# Changes to a minibinder against a Roadblock/LC7 domain protein

The target is a Roadblock/LC7 domain-containing protein from Nitrososphaerota, and the sequence used here may be a single domain of it.

Target sequence: MEDYKSFLEVLMVSNKNIRFSAICSLDGELLFQKRREDVKELFSLEETKKQLNQTIESWKTRAEIKDKIGNPLYSVTSYEKIKRMTISIDSEHLLFISMDNKNDEVEMLKKIDMKNISALLDIGLTTS

The binder is an 80-residue minibinder with three helices.

Starting sequence: MDERLKPFAEFFEAALDNAAYEAYEKNPGSSGRMTTDDLANMMRGALRFFRRRDGFSDEEFEELTRWIYEEAEKRVAQYQ

Computed backbone of the complex, before any changes:
């Protein structure tokens, strides 16, 4: 628990594009959060908590089939302005990260035609 | 360095670069310049987090700890 807060501090330093990071338990408890000080908030505290809880519930649903295809490891959702990531850090905790999207990445995604399946597959490969 | 540790080293390398930049270039007039120990100690919580999460052996933990200290020293020396 003590190292979670310190880890978030180092995480925020390691990548300046990170707007917000948080660690939550699977039972919905927000344990720690860090926000970059120069970032205008897009969401209220209540909106953020709701979004985190929705993400946790989706994660639990995905985990129901773990006996077939293994535990969920991470997910990435990219919007026009931000990218959000959810990462399993252990069996009971999730790491949430919100960061700015690159302009060239957004422009590339807008040009993707659903008929071009190769481009869609490549998006998954660029989200390290 | 052991191949297993390289992704963690990349994470700490980025964090050390940015922390040193903040301490020495972005705020050059601040009193109490960051020492090697200060910079390395900033990384300690994340190192313990990875040790617990990824199950580092004592040897792996010692190797990465030593490497972090050495890389912190290089950055402090760079700004002398």
């Amino acid at each position: 628990m003590e190292d979670y807060k310190s880890f978030l501090e180092v995480l925020m330093v390691s990548n300046k594009n990170i707007r917000f990071s948080a660690i939550c338990s699977l039972d919905g408890e927000l344990l720690f959060q860090k926000r970059r000080e120069d970032v205008k908030e897009l969401f209220s505290l209540e909106e953020t908590k709701k979004q985190l809880n929705q993400t946790i519930e989706s994660w639990k649903t995905r985990a129901e089939i773990k006996d077939k295809i293994g535990n969920p490891l991470y997910s990435v959702t990219s919007y026009e302005k931000i990218k959000r990531m959810t990462i399993s850090i252990d069996s009971e905790h999730l790491l949430f990260i919100s960061m700015d999207n690159k302009n060239d990445e957004v422009e590339m995604l807008k040009k993707i035609d659903m008929k071009n399946i190769s481009a869609l597959l490549d998006i998954g490969l660029t989200t390290s | 360095m052991d191949e297993r540790l390289k992704p963690f080293a990349e994470f700490f390398e980025a964090a050390l670069d940015n922390a040193a930049y903040e301490a020495y270039e972005k705020n050059p007039g601040s009193s109490g310049r960051m020492t090697t120990d200060d910079l390395a100690n900033m990384m300690r919580g994340a190192l313990r987090f990875f040790r617990r999460r990824d199950g580092f052996s004592d040897e792996e933990f010692e190797e990465l700890t030593r490497w972090i200290y050495e890389e912190a020293e290089k950055r402090v020396a760079q700004y002398q």

The site on the target combines a helical stretch from D3 to S14, a strand segment from I87 to I89, and a loop and helix from K115 to D122. All structures and outcomes described here are model predictions, and none is an experimental measurement. Each step is applied to the best design so far, called the baseline, and is compared with it.

## Step 1: Q80N

Q80N, at the binder's C-terminus, leaves predicted binding unchanged. Neither the glutamine nor the shorter asparagine makes a lasting contact with the target, and the starting design remains the baseline.

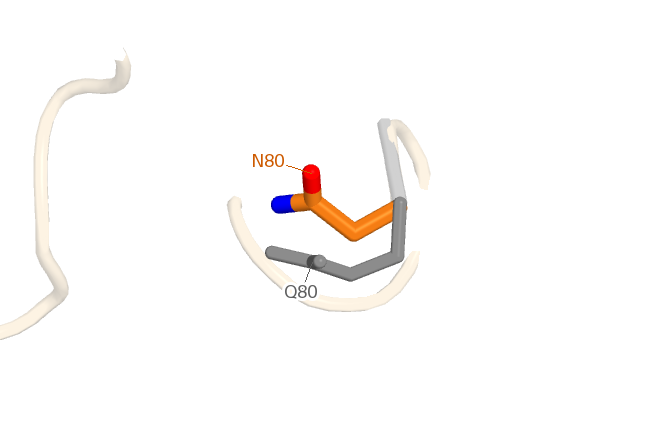
Q80N is shown with the old side chain gray and the new one orange; target residues, blue in these close-ups, are too distant to appear here. These views use one predicted model apiece and draw its polar contacts as dashes; the text counts only contacts that most of the models share.

## Step 2: R48H

With R48H in helix 2, predicted binding is again unchanged. Arginine and histidine both only graze target D3, so there appears to be little interaction to lose. The change is not kept.

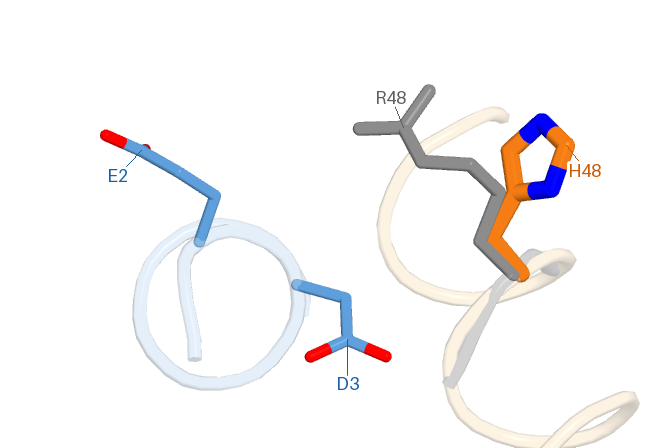
R48H is shown beside target E2 and D3.

## Step 3: A14T, A15S and R52L

A14T and A15S in helix 1, together with R52L in helix 2, make the design no more or less likely to bind, by the model. Binder position 14 still brushes target S14, and serine at position 15 rests against that residue as alanine did.

Leucine at position 52 gives up the arginine's salt bridge to target D3 and its packing against target Y4. Binder R48 forms a salt bridge to D3 instead, which may offset the loss. The baseline stays as it is.

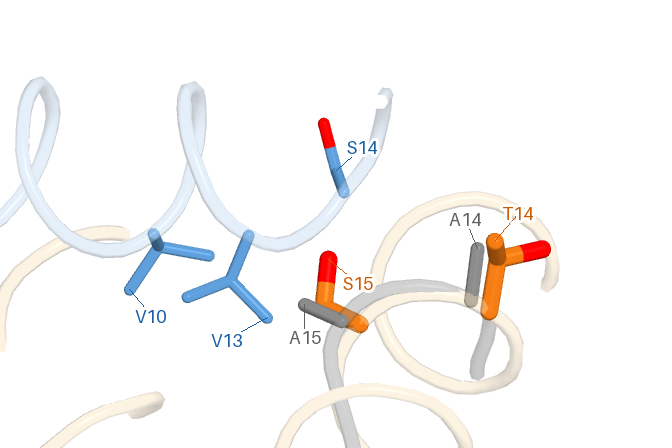
A15S and A14T are shown with target V10, V13 and S14, with the old binder laid onto the new pose.

## Step 4: F49Q

Predicted binding is greatly reduced by F49Q in helix 2. In the baseline, the phenylalanine lies against target Y4, F7 and I89, a largely hydrophobic patch spanning helix and strand. The model cannot place the variant reliably, so its contacts are unknown. A polar, flexible glutamine is probably a poor substitute for the ring, and F49 is retained.

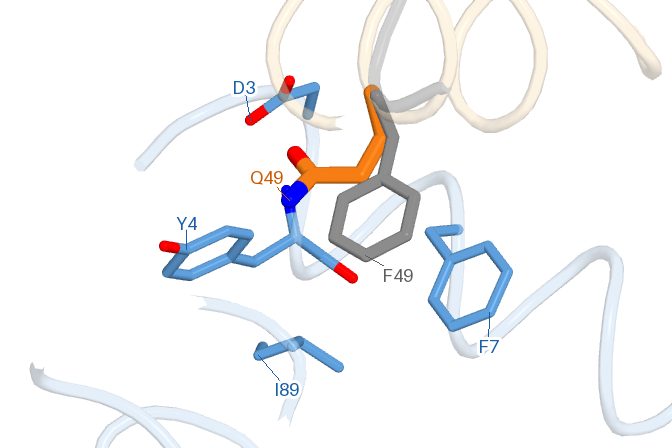
F49Q is laid onto the earlier design's pose, with target D3, Y4, F7 and I89.

## Step 5: F11V

F11V in helix 1 makes the design less likely to bind, by the model. Phenylalanine packs against target V10, L11 and S14, whereas valine only just reaches V10 and S14. Binder N18 also loses its packing against target V13.

New contacts form from binder F12, A14 and R48 to target V10, S14 and D3, respectively, but apparently do not compensate. Valine seems too short to cover this face of the target helix, and the change is dropped.

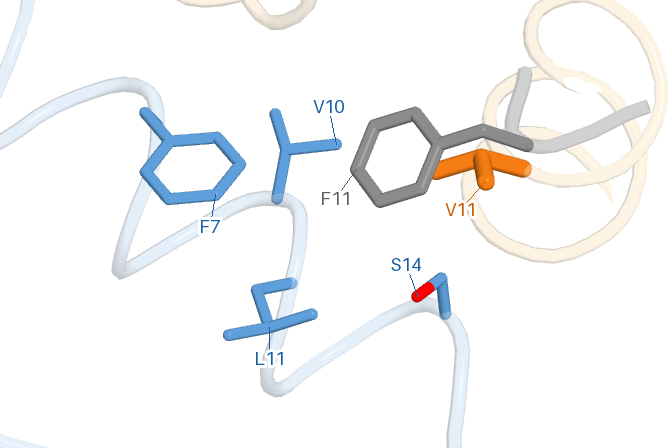
F11V is shown with target F7, V10, L11 and S14.

## Step 6: K74A

K74A in helix 3 has no appreciable effect on predicted binding. Neither side chain engages the target. Binder F11 gains packing against target F7 without evident benefit, and the baseline stands.

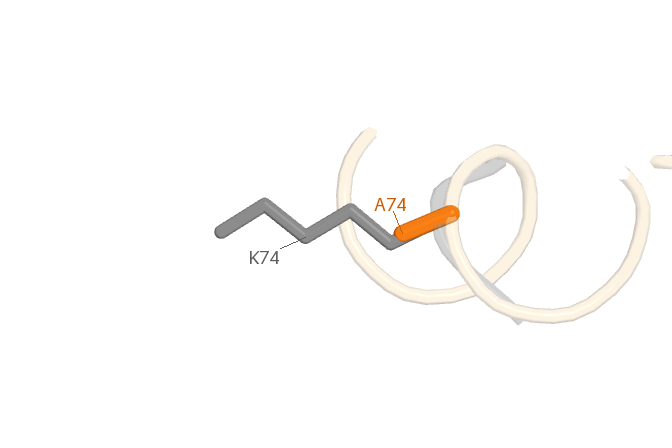
K74A is shown with no target residue near enough to draw.

## Step 7: F11Y, G45T and R52W

Combining F11Y in helix 1 with G45T and R52W in helix 2 sharply reduces predicted binding. No dependable pose emerges, so any explanation rests on the baseline contacts.

Tyrosine adds a hydroxyl to a ring that lies against target V10 and L11. Threonine adds bulk where glycine sits close to target D3, S6 and F7, and tryptophan removes the charge that pairs with D3. Any of these could contribute, and all three changes are discarded.

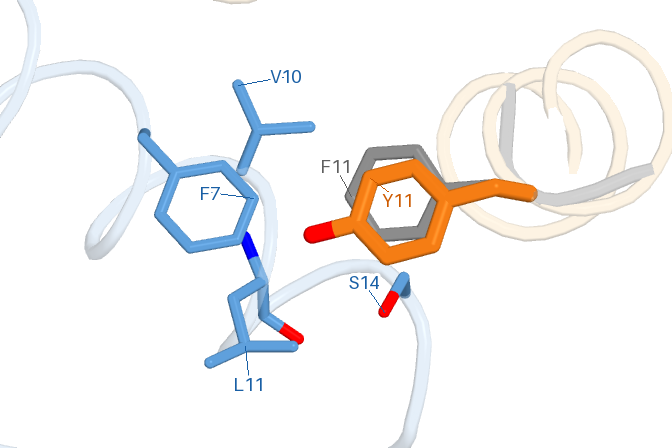
F11Y is laid onto the earlier design's pose, with target F7, V10, L11 and S14.

## Step 8: A19L, S30P and E59A

Predicted binding holds level after A19L in helix 1, S30P in a loop and E59A in helix 3. Leucine packs against target V13, which alanine only skims, while the other two positions stay out of the interface. Binder F11 and A14 also gain packing against target F7 and S14, respectively. The added contact brings no predicted advantage, and the changes are not kept.

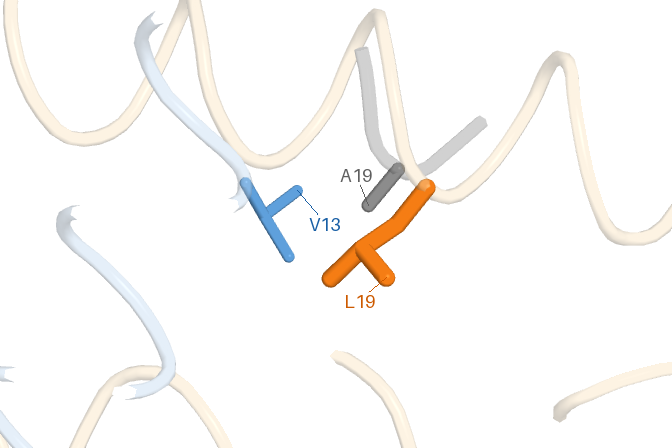
A19L is shown next to target V13.

## Step 9: R48K

R48K in helix 2 improves predicted binding. Lysine keeps the positive charge near target D3 but, like arginine, makes only glancing contact with it, so the contacts do not explain the gain. This design becomes the baseline.

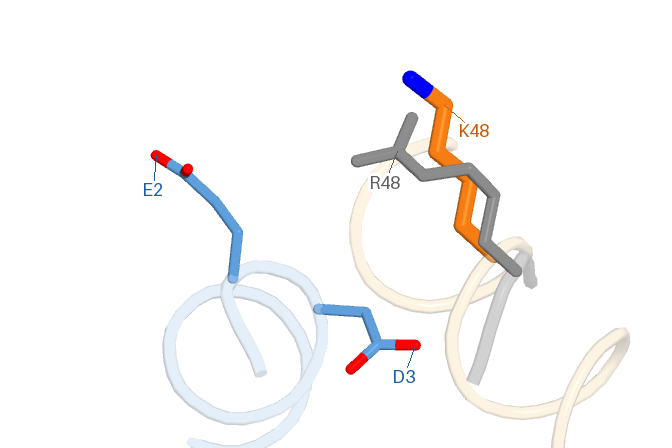
R48K is shown beside target E2 and D3.

## Step 10: F12Y, A15V and R52A

With F12Y and A15V in helix 1 and R52A in helix 2, the design is far less likely to bind, by the model. In the baseline, binder F12 lies against target V10, binder A15 against target S14, and binder R52 forms a salt bridge with target D3.

The variant has no reliable placement. A more polar ring, crowding by the branched valine and loss of the charge pair are all plausible causes that this step cannot separate. None of the changes is carried forward.

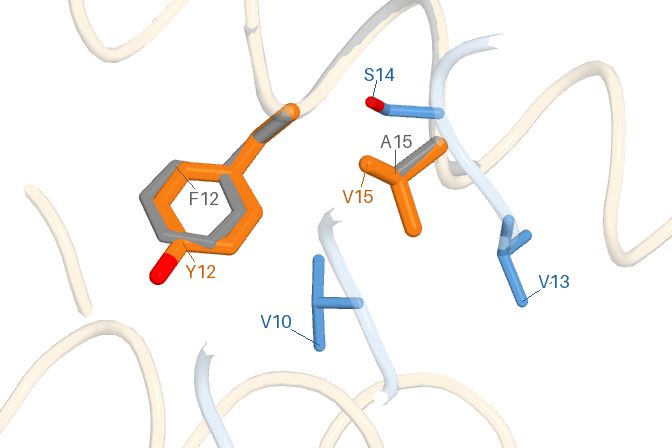
A15V and F12Y are laid onto the earlier design's pose, with target V10, V13 and S14.

## Step 11: F11Y, N18T and R53W

F11Y and N18T in helix 1, with R53W in helix 2, strongly reduce predicted binding. Besides altering the ring that covers target V10, L11 and S14, they replace two hydrogen-bonding residues. Binder N18 bonds to the backbone of target V13, and binder R53 to that of target S88 and I89.

Threonine and tryptophan may be unable to reproduce those bonds, although the variant's pose is too uncertain to tell. F11Y has now appeared in two unfavorable combinations, neither of which isolates its effect. The baseline is retained.

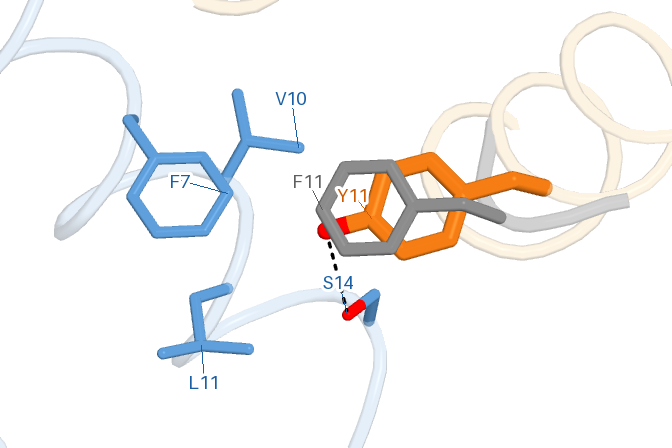
F11Y is shown with target F7, V10, L11 and S14.

## Step 12: Y24K

Y24K in helix 1 leaves predicted binding where it was. The position has no persistent target contact with either side chain, which may be why so large a shift in chemistry is tolerated. The change is not adopted.

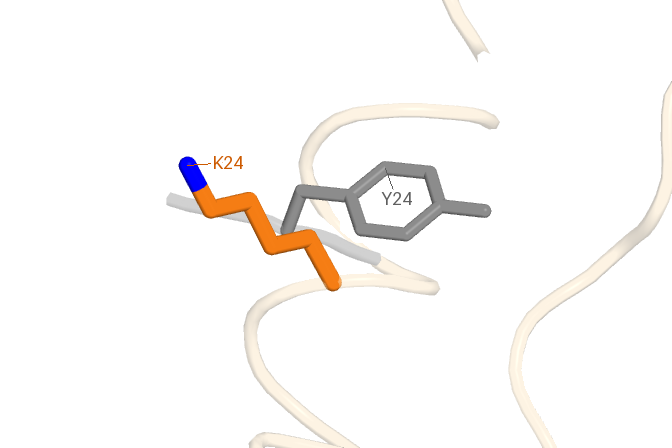
Y24K is shown with no target residue within drawing range.

## Step 13: A15R

By the model, A15R in helix 1 makes the design much less likely to bind. Alanine's methyl group sits directly against target S14, and the arginine variant cannot be placed with confidence. Since serine is tolerated here in step 3, the likely reading is that the position has room only for a small side chain. Alanine stays.

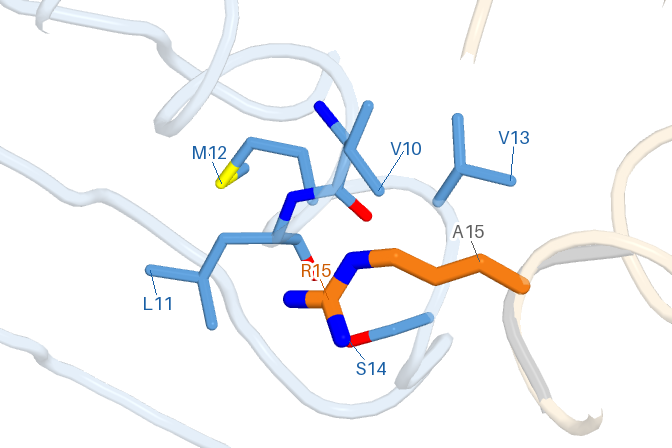
A15R is laid onto the earlier design's pose, with target V10, L11, M12, V13 and S14.

## Step 14: A19W, M43A and R52F

Predicted binding is reduced when A19W in helix 1 accompanies M43A and R52F in helix 2. Binder positions 19 and 43 keep only marginal contact with target V13 and V10, respectively, and phenylalanine at 52 loses the salt bridge to target D3.

Elsewhere, binder R53 loses its hydrogen bond to the target S88 backbone. Binder F11 trades target S14 for target F7 and M114, while binder A14 picks up S14. The lost polar contacts may outweigh the new packing, but no single change can be blamed. The set is dropped.

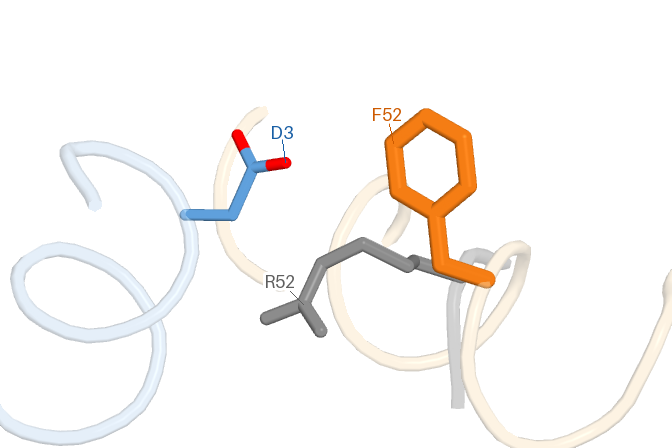
R52F is shown with target D3, with the old binder laid onto the new pose.

## Step 15: D17S, K26A and W67F

D17S and K26A in helix 1, with W67F in helix 3, make the design more likely to bind, by the model. None of these positions holds a stable target contact before or after, so direct contacts offer no explanation. An effect on the binder's own helix packing is possible, but the individual contributions are unknown. All three changes join K48 in the new baseline.

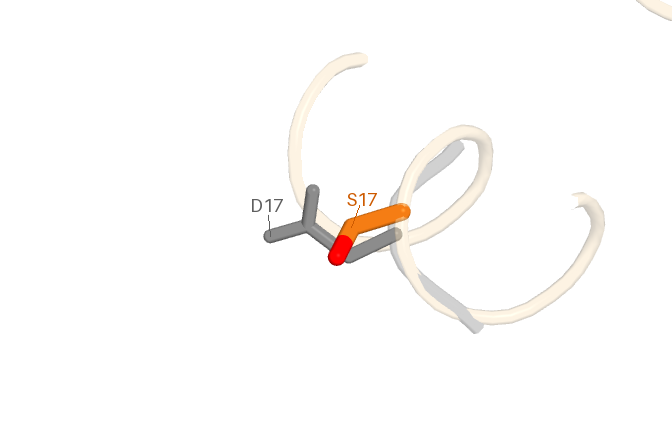
D17S is shown with the old binder laid onto the new pose and no target residue close enough to draw.

## Step 16: D38E, M42K and E73A

D38E and M42K in helix 2, with E73A in helix 3, leave predicted binding unchanged. Methionine at 42 lightly touches target V10 and V13, whereas lysine brushes only V10. Binder positions 38 and 73 remain outside the interface. The binder shifts on the target with no predicted gain, and the baseline stands.

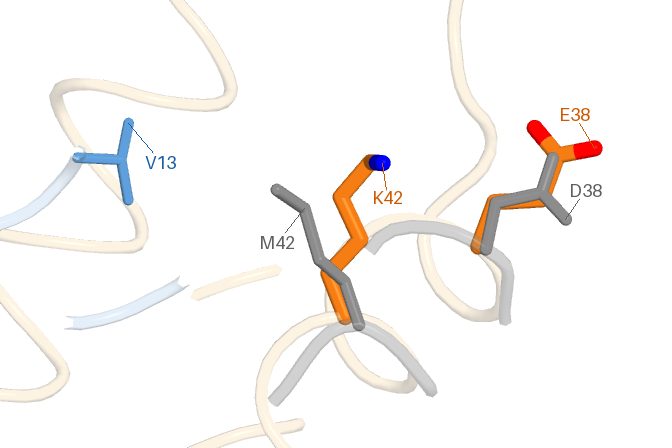
M42K and D38E are shown with target V13.

## Step 17: R44F, K48R and E73A

After R44F and K48R in helix 2 and E73A in helix 3, the design is about as likely to bind as the baseline, by the model. Binder positions 44 and 73 do not engage the target. The restored R48 packs against target D3 and forms a salt bridge with it, while binder F49 loses its packing on D3.

Reversing step 9 carries no evident cost in this combination, which suggests that lysine's advantage depends on context. The changes are not carried forward.

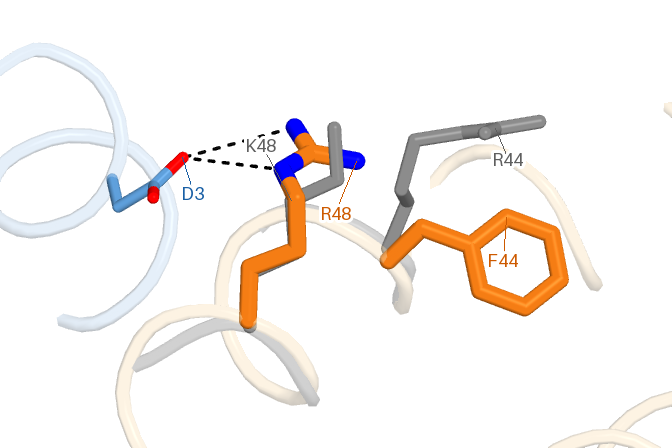
K48R and R44F are shown with target D3.

## Step 18: F49Y

F49Y in helix 2 greatly reduces predicted binding. Tyrosine keeps the contacts with target D3, Y4, F7 and I89 but loses the one with target I117. Its hydroxyl may be costly to bury among hydrophobic side chains. Together with F49Q, this suggests that the position tolerates polar groups poorly even when the ring is preserved. The change is discarded.

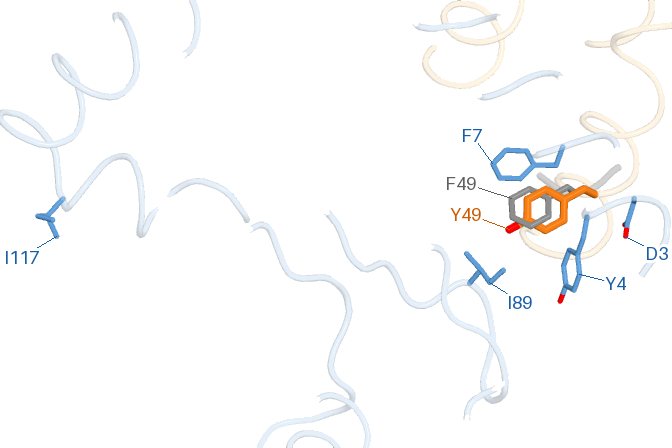
F49Y is shown with target D3, Y4, F7, I89 and I117.

## The resulting design: D17S, K26A, R48K and W67F

The best design is the baseline established in step 15. Its predicted binding is greatly improved over the start, and its interface is modelled with confidence.

Final sequence: MDERLKPFAEFFEAALSNAAYEAYEANPGSSGRMTTDDLANMMRGALKFFRRRDGFSDEEFEELTRFIYEEAEKRVAQYQ

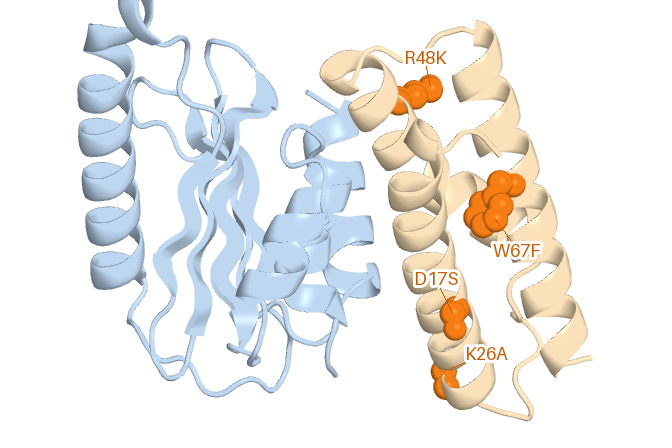
The whole final complex is shown with the target pale blue, the binder pale orange and the side chains that differ from the start as orange spheres.

## What the target wants from a binder

The predictions favor a hydrophobic center built on phenylalanines. Binder F49 covers target D3, Y4, F7, I89 and I117, and binder F11 covers target V10, L11, S14 and L121. Binder M43, A46 and F50 add packing around target F7 and V10, and binder F8 meets target N116 and S118, although none of these four is tested alone. Binder position 15, facing target S14, favors a small side chain such as alanine.

Around this center, binder N18 and R53 form hydrogen bonds to the backbone of target V13 and S88, respectively, and binder R52 pairs with target D3. The predictions favor keeping both hydrogen bonds and a positive charge near D3, which position 48 may also supply. This evidence comes from combined changes and is less certain.

The predictions most clearly disfavor glutamine or tyrosine at binder position 49, the smaller valine at 11 and the bulky arginine at 15. Both predicted gains come from positions with little or no target contact, so the results favor preserving the central contacts while varying the rim and the supporting helices.